# What does a minibinder need against this bacterial oxidoreductase?

The residue to look at first is an isoleucine in a target loop, a greasy side chain in a neighbourhood rich in glycine and lysine. The target is a putative oxidoreductase from bacteria, and the chain shown may be only one domain of it. The binder is a 74-residue minibinder.

Target sequence: MTSEDKVAKAVELKKSGAYNCAQSVACAFCSETGVDHDTMAAMTSAYGLGMGTTYGTCGALIGAGAVVGLIERDRRGARMAIKEIMGKFEQRNGATICRVLKGIDTGKMLRACNDCVADAAEFTQQYLSRK

Starting binder sequence: GEEEASKEERKEAKKMADDLIKRLRKLAKKTSDPEKKKRYKGLIKVVQEIYDEYAKEPNLDELVELLNAIKKAV

That isoleucine is the target's I104. In the starting model, the binder's L43 (helix 2) and A69, I70 and A73 (helix 3) pack on it. Further along helix 2, V46, E49 and I50 meet the target's M109, and E53 hydrogen-bonds to C113 and N114. Binder E57 and E62 form salt bridges with target K14, while E62, E65 and L66 lie against target L49.

All of this is computed: structures and binding outcomes alike are predictions, not measurements. Each step is compared with the reference, meaning the best design so far.

## Step 1: E49A and E53M

Relative to the reference, E49A with E53M is predicted to bind worse, so the reference stays. Both sit on helix 2. A49 keeps only a marginal contact with target M109. E53's hydrogen bonds to C113 and N114 disappear, and M53 packs on A112 instead. A likely reason is that methionine can't replace the carboxylate's hydrogen bonding.

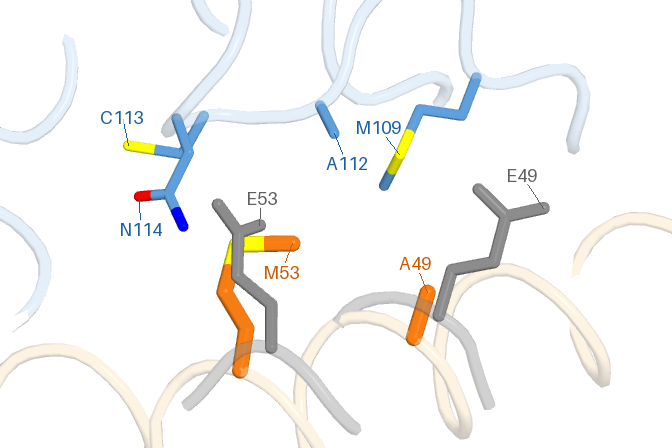
E49A and E53M near target M109, A112, C113 and N114; old side chains are gray, new ones orange, target residues blue. These views use one predicted model apiece and draw its polar contacts as dashes; the text goes by what most predictions agree on, which may be fewer bonds.

## Step 2: E53L and E57W

Owing to E53L and E57W, the complex is predicted to weaken, and the reference is unchanged. L53 makes only slight contact with target C113 and N114, without E53's hydrogen bonds. In the loop after helix 2, W57 packs on K14 and G17 but gives up E57's salt bridge with K14. Lost polar contacts probably matter here, though the pair doesn't say which mutation costs more.

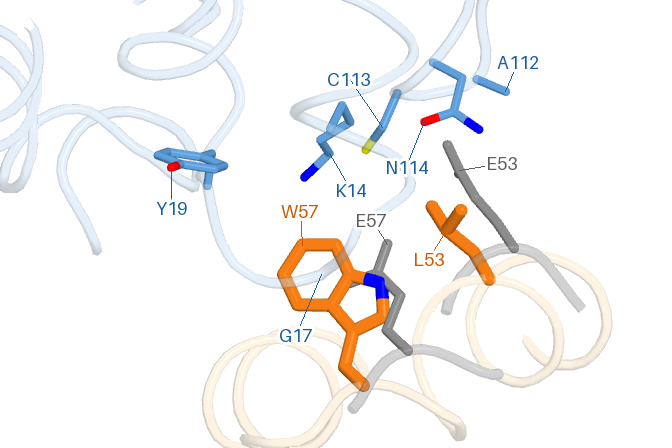
E53L and E57W, with target K14, G17, Y19, A112, C113 and N114.

## Step 3: L43I and E53S

What is modeled here is L43I with E53S, and it is predicted to impair binding to the target. The reference stays. On helix 2, I43 still packs on target G107 but loses I104, while S53 has no steady target contact. Serine is polar but short, so it probably can't reach what E53 reaches. I50 also loses M109, and A69 loses I104.

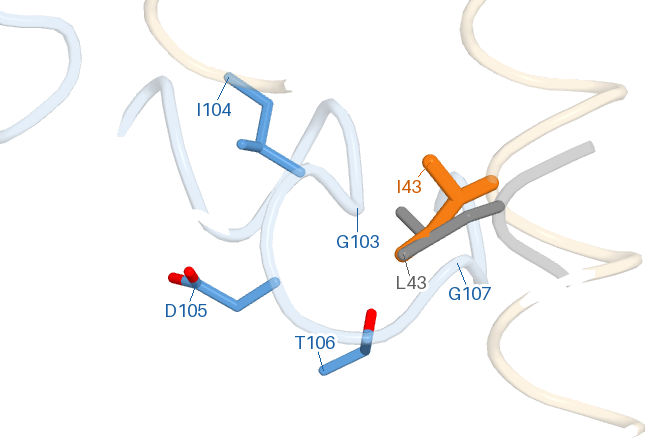
L43I beside target G103, I104, D105, T106 and G107.

## Step 4: V46Y and Y54A

Against the target, V46Y with Y54A makes for a much worse binder, by prediction, and is not kept. Y46 hydrogen-bonds to the backbone of K102 and packs on K102 and M109, but the neighbouring E49 and I50 lose M109. A54 drops Y54's packing on C113. Tyrosine may simply be too large for position 46, but the loss of the aromatic ring at 54 could be just as costly.

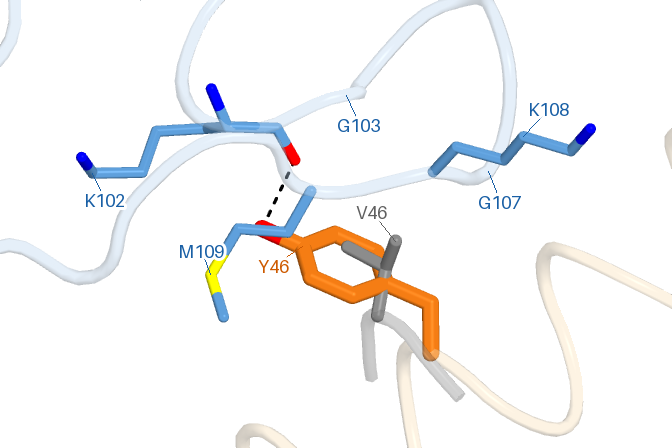
V46Y, with target K102, G103, G107, K108 and M109.

## Step 5: I50N and E53R

Carrying I50N and E53R, the binder is expected to attach less firmly, so the reference holds. N50 makes only slight contact with target K102 and M109, where I50 packs on M109. R53 keeps a hydrogen bond to N114 and adds one to the backbone of K14, but its positive charge now sits close to that lysine's. That repulsion is a plausible part of the problem.

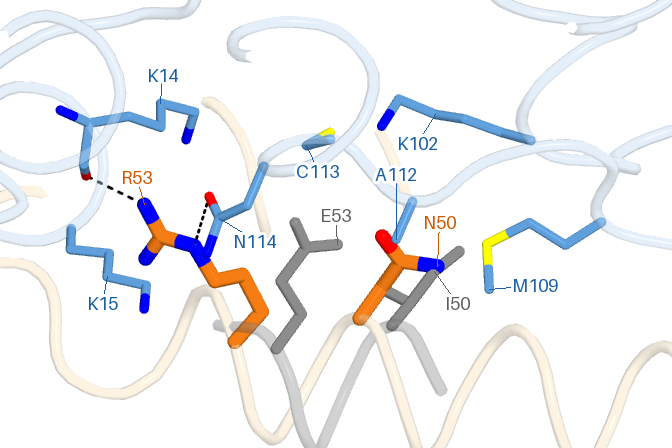
I50N and E53R, with target K14, K15, K102, M109, A112, C113 and N114.

## Step 6: E2H and E62Q

Relative to the reference, E2H with E62Q is predicted to bind about the same, and the reference is kept. Residue 2, in the N-terminal loop, has little or no contact either way. On helix 3, Q62 loses the salt bridge with target K14 but still packs on L49. Glutamine is close to glutamate in size, which may be why that packing survives.

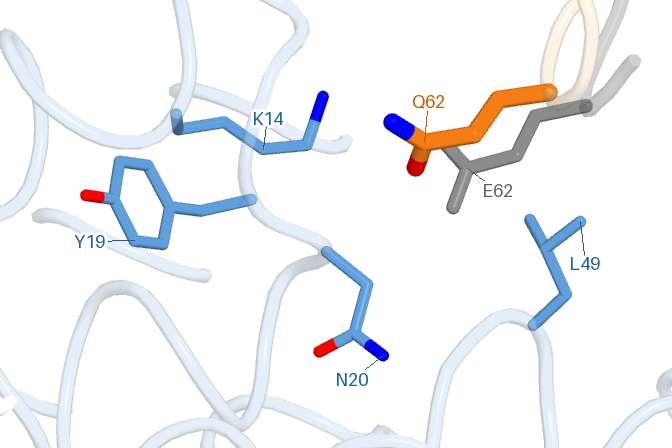
E62Q, with target K14, Y19, N20 and L49.

## Step 7: E53Q and E57Y

With E53Q and E57Y, the complex is predicted to stay about as strong as before. The reference doesn't change. Q53 keeps the hydrogen bond to target N114 but loses those to the backbone of C113 and N114. Y57 trades the salt bridge with K14 for a hydrogen bond to its backbone, and packs on K15 and G17. The new contacts may offset the lost ones.

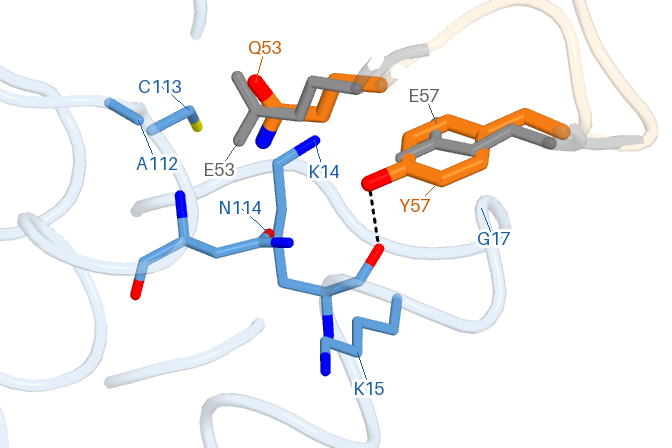
E53Q and E57Y, with target K14, K15, G17, A112, C113 and N114.

## Step 8: A69Y and I70H

What is modeled here is A69Y with I70H on helix 3, and it is predicted to impair binding badly. The reference stays. Y69 leaves target I104 for T53 and T54, with a hydrogen bond to the backbone of G52; H70 still packs on I104. Elsewhere, L43 loses I104 and E53 loses C113. The likely culprit is bulk, since tyrosine is far larger than alanine.

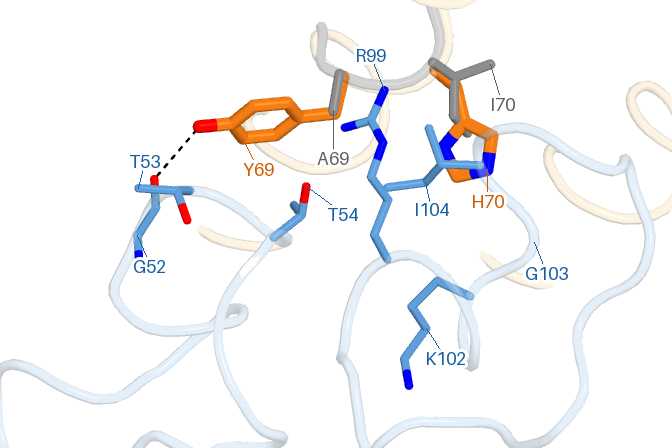
A69Y and I70H, with target G52, T53, T54, R99, K102, G103 and I104.

## Step 9: L43Q and L66I

Against the target, L43Q with L66I makes for a binder predicted to be about as good as the reference, which remains in place. Q43 swaps packing on I104 for a hydrogen bond to its backbone, and still packs on G107. On helix 3, I66 keeps L49 and adds K102. R39 loses its hydrogen bond to the backbone of D105, so gains and losses may balance.

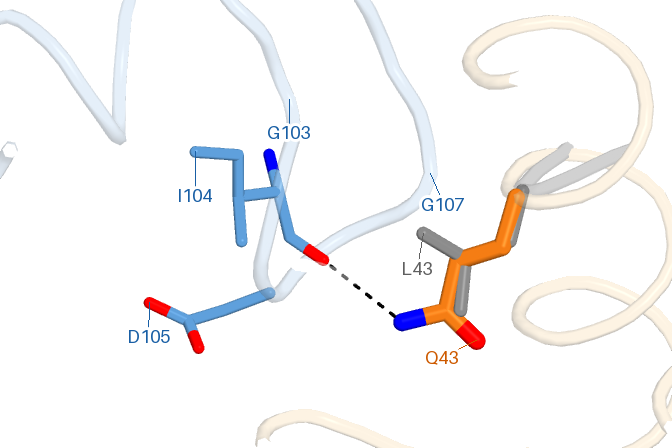
L43Q, with target G103, I104, D105 and G107.

## Step 10: A55D and E65M

Carrying A55D and E65M, the binder is expected to attach more firmly, and this pair becomes the new reference. Residue 55, on helix 2, has no steady target contact before or after. On helix 3, E65 packs on target L49, and M65 packs on both L49 and G52. An uncharged, flexible side chain probably suits leucine better than a carboxylate does. E57 also gains a hydrogen bond to N114, and N59 one to the backbone of G17.

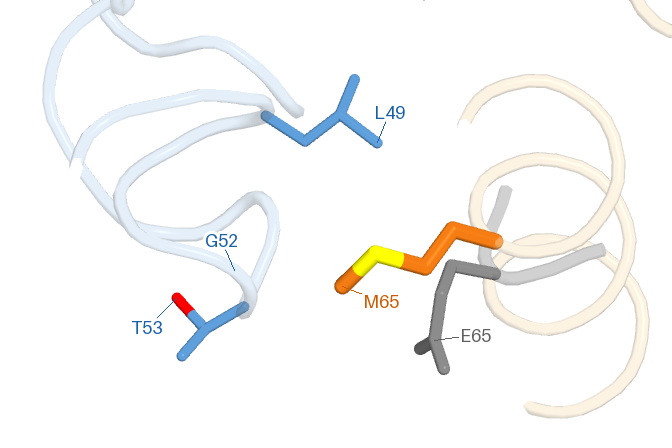
E65M, with target L49, G52 and T53.

## Step 11: E2P and E3Y

Relative to the reference, E2P with E3Y is predicted to bind better, so both mutations are carried forward. They sit in the N-terminal loop, where neither glutamate has a steady target contact. P2 has none either, but Y3 packs on target G17 and A18. The aromatic ring probably adds useful contact surface, though an effect of P2 on the loop can't be excluded.

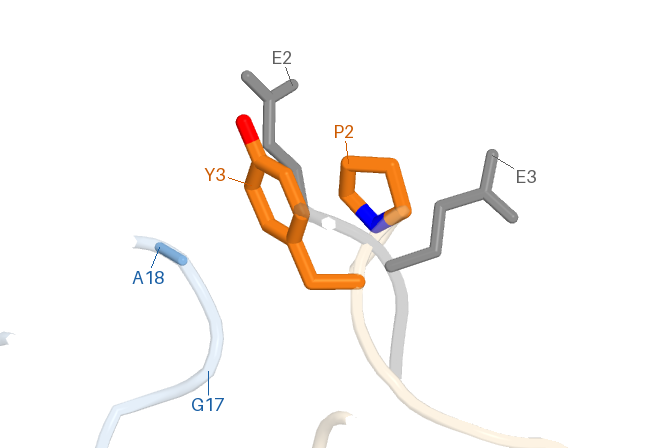
E2P and E3Y, with target G17 and A18.

## Step 12: S6T and R10K

With S6T and R10K, the complex is predicted to stay about as strong, and the reference is kept. Residue 6 is in the N-terminal loop and residue 10 on helix 1. Neither has a steady target contact before or after, and both swaps are chemically mild, so a flat result is unsurprising.

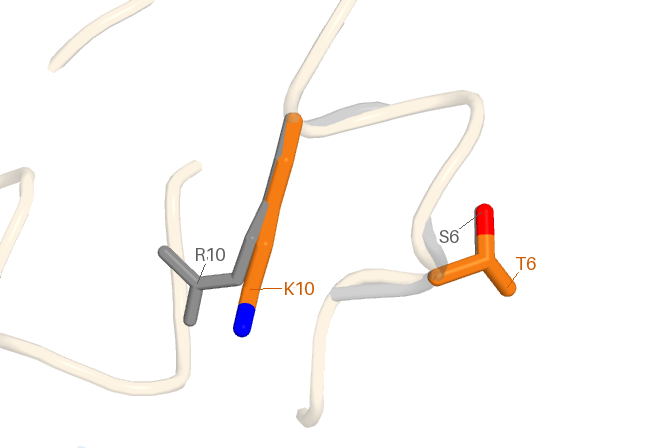
S6T and R10K; no target residue is close enough to be drawn.

## Step 13: R39H and P58L

What is modeled here is R39H with P58L, and it is predicted to impair binding, so the reference stays. On helix 2, H39 moves R39's hydrogen bond from the backbone of target D105 to that of T106. In the loop, L58 packs on A18 instead of S16. Y3 loses G17 and A18, and L43 loses I104, while E57 regains its salt bridge with K14. The contacts don't single out a cause.

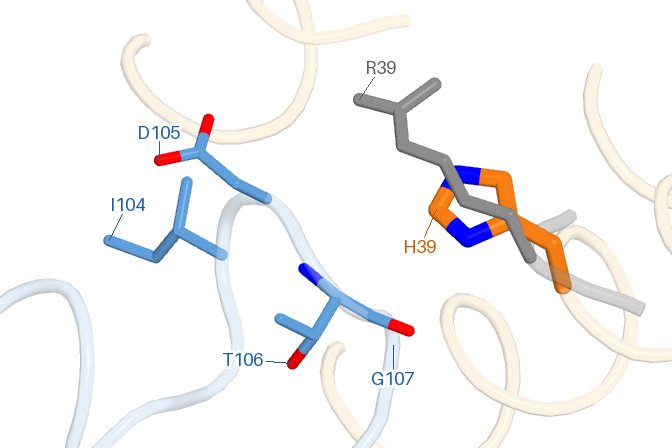
R39H, with target I104, D105, T106 and G107.

## Step 14: R39H and N59Q

Against the target, R39H with N59Q makes for a worse binder, by prediction, and the reference holds. H39 again bonds to the backbone of T106 rather than D105. Q59 loses N59's packing on G17 and its hydrogen bond to that backbone. Y3 and L43 suffer the same losses as in the previous step. R39H is common to both pairs, which makes it suspect but doesn't isolate it.

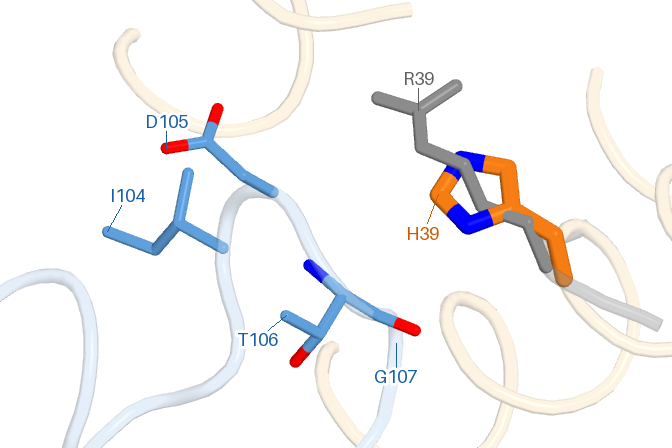
R39H, here modeled alongside N59Q, with target I104, D105, T106 and G107.

## Step 15: K26R and E49S

Carrying K26R and E49S, the binder is expected to attach about as firmly as before. The reference is unchanged. Residue 26, on helix 1, has no steady target contact, and the swap keeps its positive charge. S49 still packs on target M109, so the carboxylate at 49 is probably not essential.

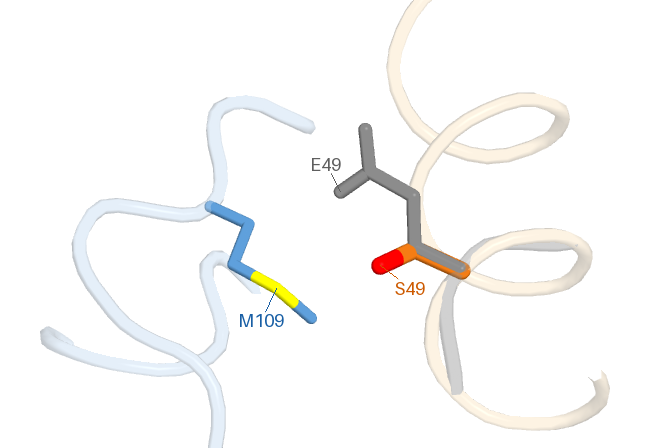
E49S, with target M109.

## Step 16: P58D and L60I

Relative to the reference, P58D with L60I is predicted to bind about the same, and the reference stays. Both are loop positions. D58 loses P58's packing on target S16, and residue 60 has no steady contact either way. Y3 loses G17, N59 its hydrogen bond there, and E62 its salt bridge with K14. Y54 gains C113 and A73 gains I104, which may compensate.

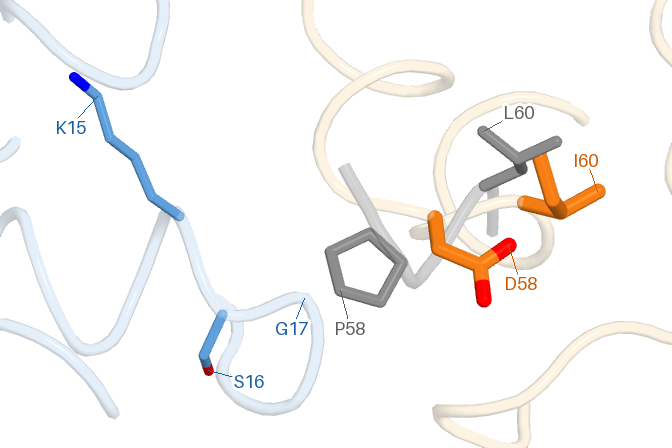
P58D and L60I, with target K15, S16 and G17.

## Step 17: R39L and E49L

With R39L and E49L, the complex is predicted to remain about as strong, so the reference is kept. L39 gives up the hydrogen bond to D105's backbone and packs on T106. L49 still packs on M109. V46 gains K108, while A69 loses I104. The arginine's hydrogen bond is apparently replaceable, at least in this pairing.

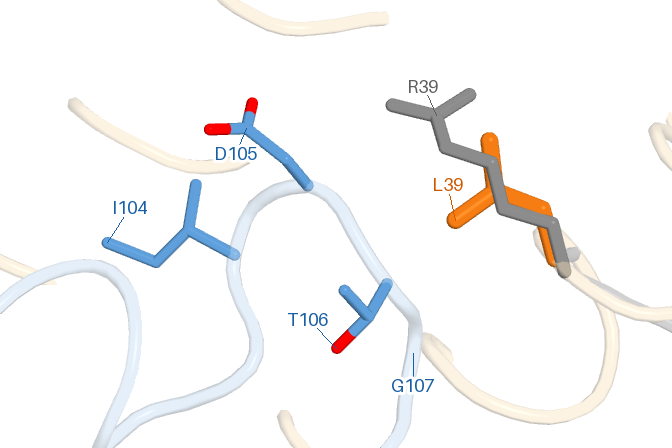
R39L, with target I104, D105, T106 and G107.

## Step 18: K38E and L43M

What is modeled here is K38E with L43M, and it is predicted to leave binding about unchanged. The reference stays. K38 sits near target K108, like charge against like; E38 removes that clash but makes no steady contact. M43 touches I104 and G107 only lightly, while A73 gains I104. Relief at one position may offset the weaker packing at the other.

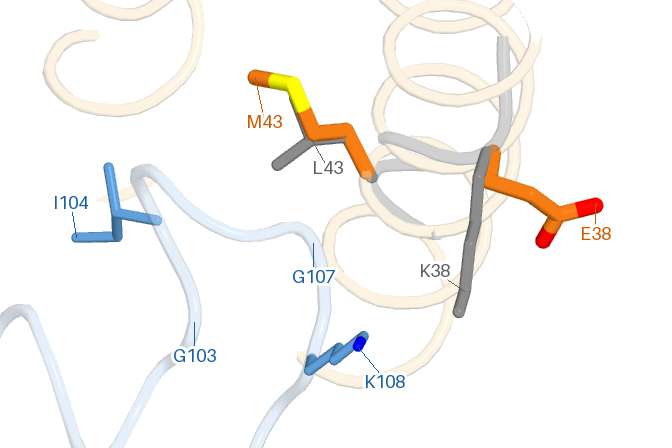
K38E and L43M, with target G103, I104, G107 and K108.

## Step 19: Y54A and E57L

Against the target, Y54A with E57L makes for a worse binder, by prediction, and is not kept. A54 loses Y54's hydrogen bond to K14. L57 packs on K15 and G17 but loses E57's hydrogen bond to N114. Y3 also loses G17 and A18, and N59 its hydrogen bond to G17. Two side chains that can hydrogen-bond become ones that can't, which probably contributes.

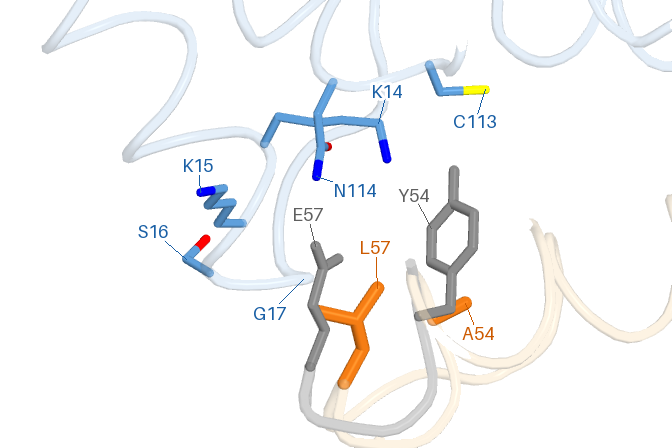
Y54A and E57L, with target K14, K15, S16, G17, C113 and N114.

## The best design

The best design overall is the reference from step 11: the starting binder plus E2P, E3Y, A55D and E65M. It is predicted to bind better than the start, with a confidently modeled interface.

Final binder sequence: GPYEASKEERKEAKKMADDLIKRLRKLAKKTSDPEKKKRYKGLIKVVQEIYDEYDKEPNLDELVMLLNAIKKAV

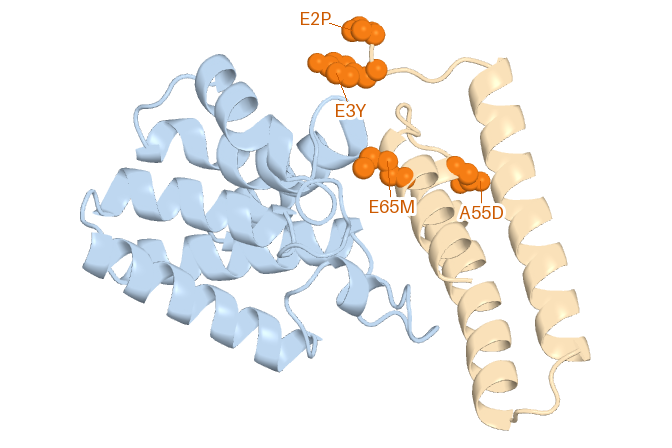
The whole final complex, target pale blue and binder pale orange, with side chains that differ from the start as orange spheres.

## What this target wants from a binder

The predictions favor a hydrogen-bonding side chain of glutamate's length at binder position 53, facing target C113 and N114. Glutamine holds up in its pair, while methionine, leucine, serine and arginine all appear in pairs predicted to be weaker. Around target I104, G107 and M109, the predictions favor keeping the hydrophobic residues at 43, 46 and 50, although 43 tolerates glutamine or methionine in the pairs tried. Position 69 is best left small, with the caveat that A69Y is only tested beside I70H.

Both predicted improvements add contact at the edges: methionine at 65 against L49 and G52, and tyrosine at 3 against G17 and A18. Each arrives with a partner that has no steady contact, so the credit is likely rather than proven.

Y54 looks worth keeping, since both pairs that remove it are predicted to do worse. Position 49 looks forgiving, and so does the charge at 62. At 39, leucine passes where histidine twice sits in a pair predicted to be weaker. The main things the predictions advise against are new positive charge near K14, bulk at 46 or 69, and giving up position 53's hydrogen bonds for grease, though each of these was only seen alongside a second mutation.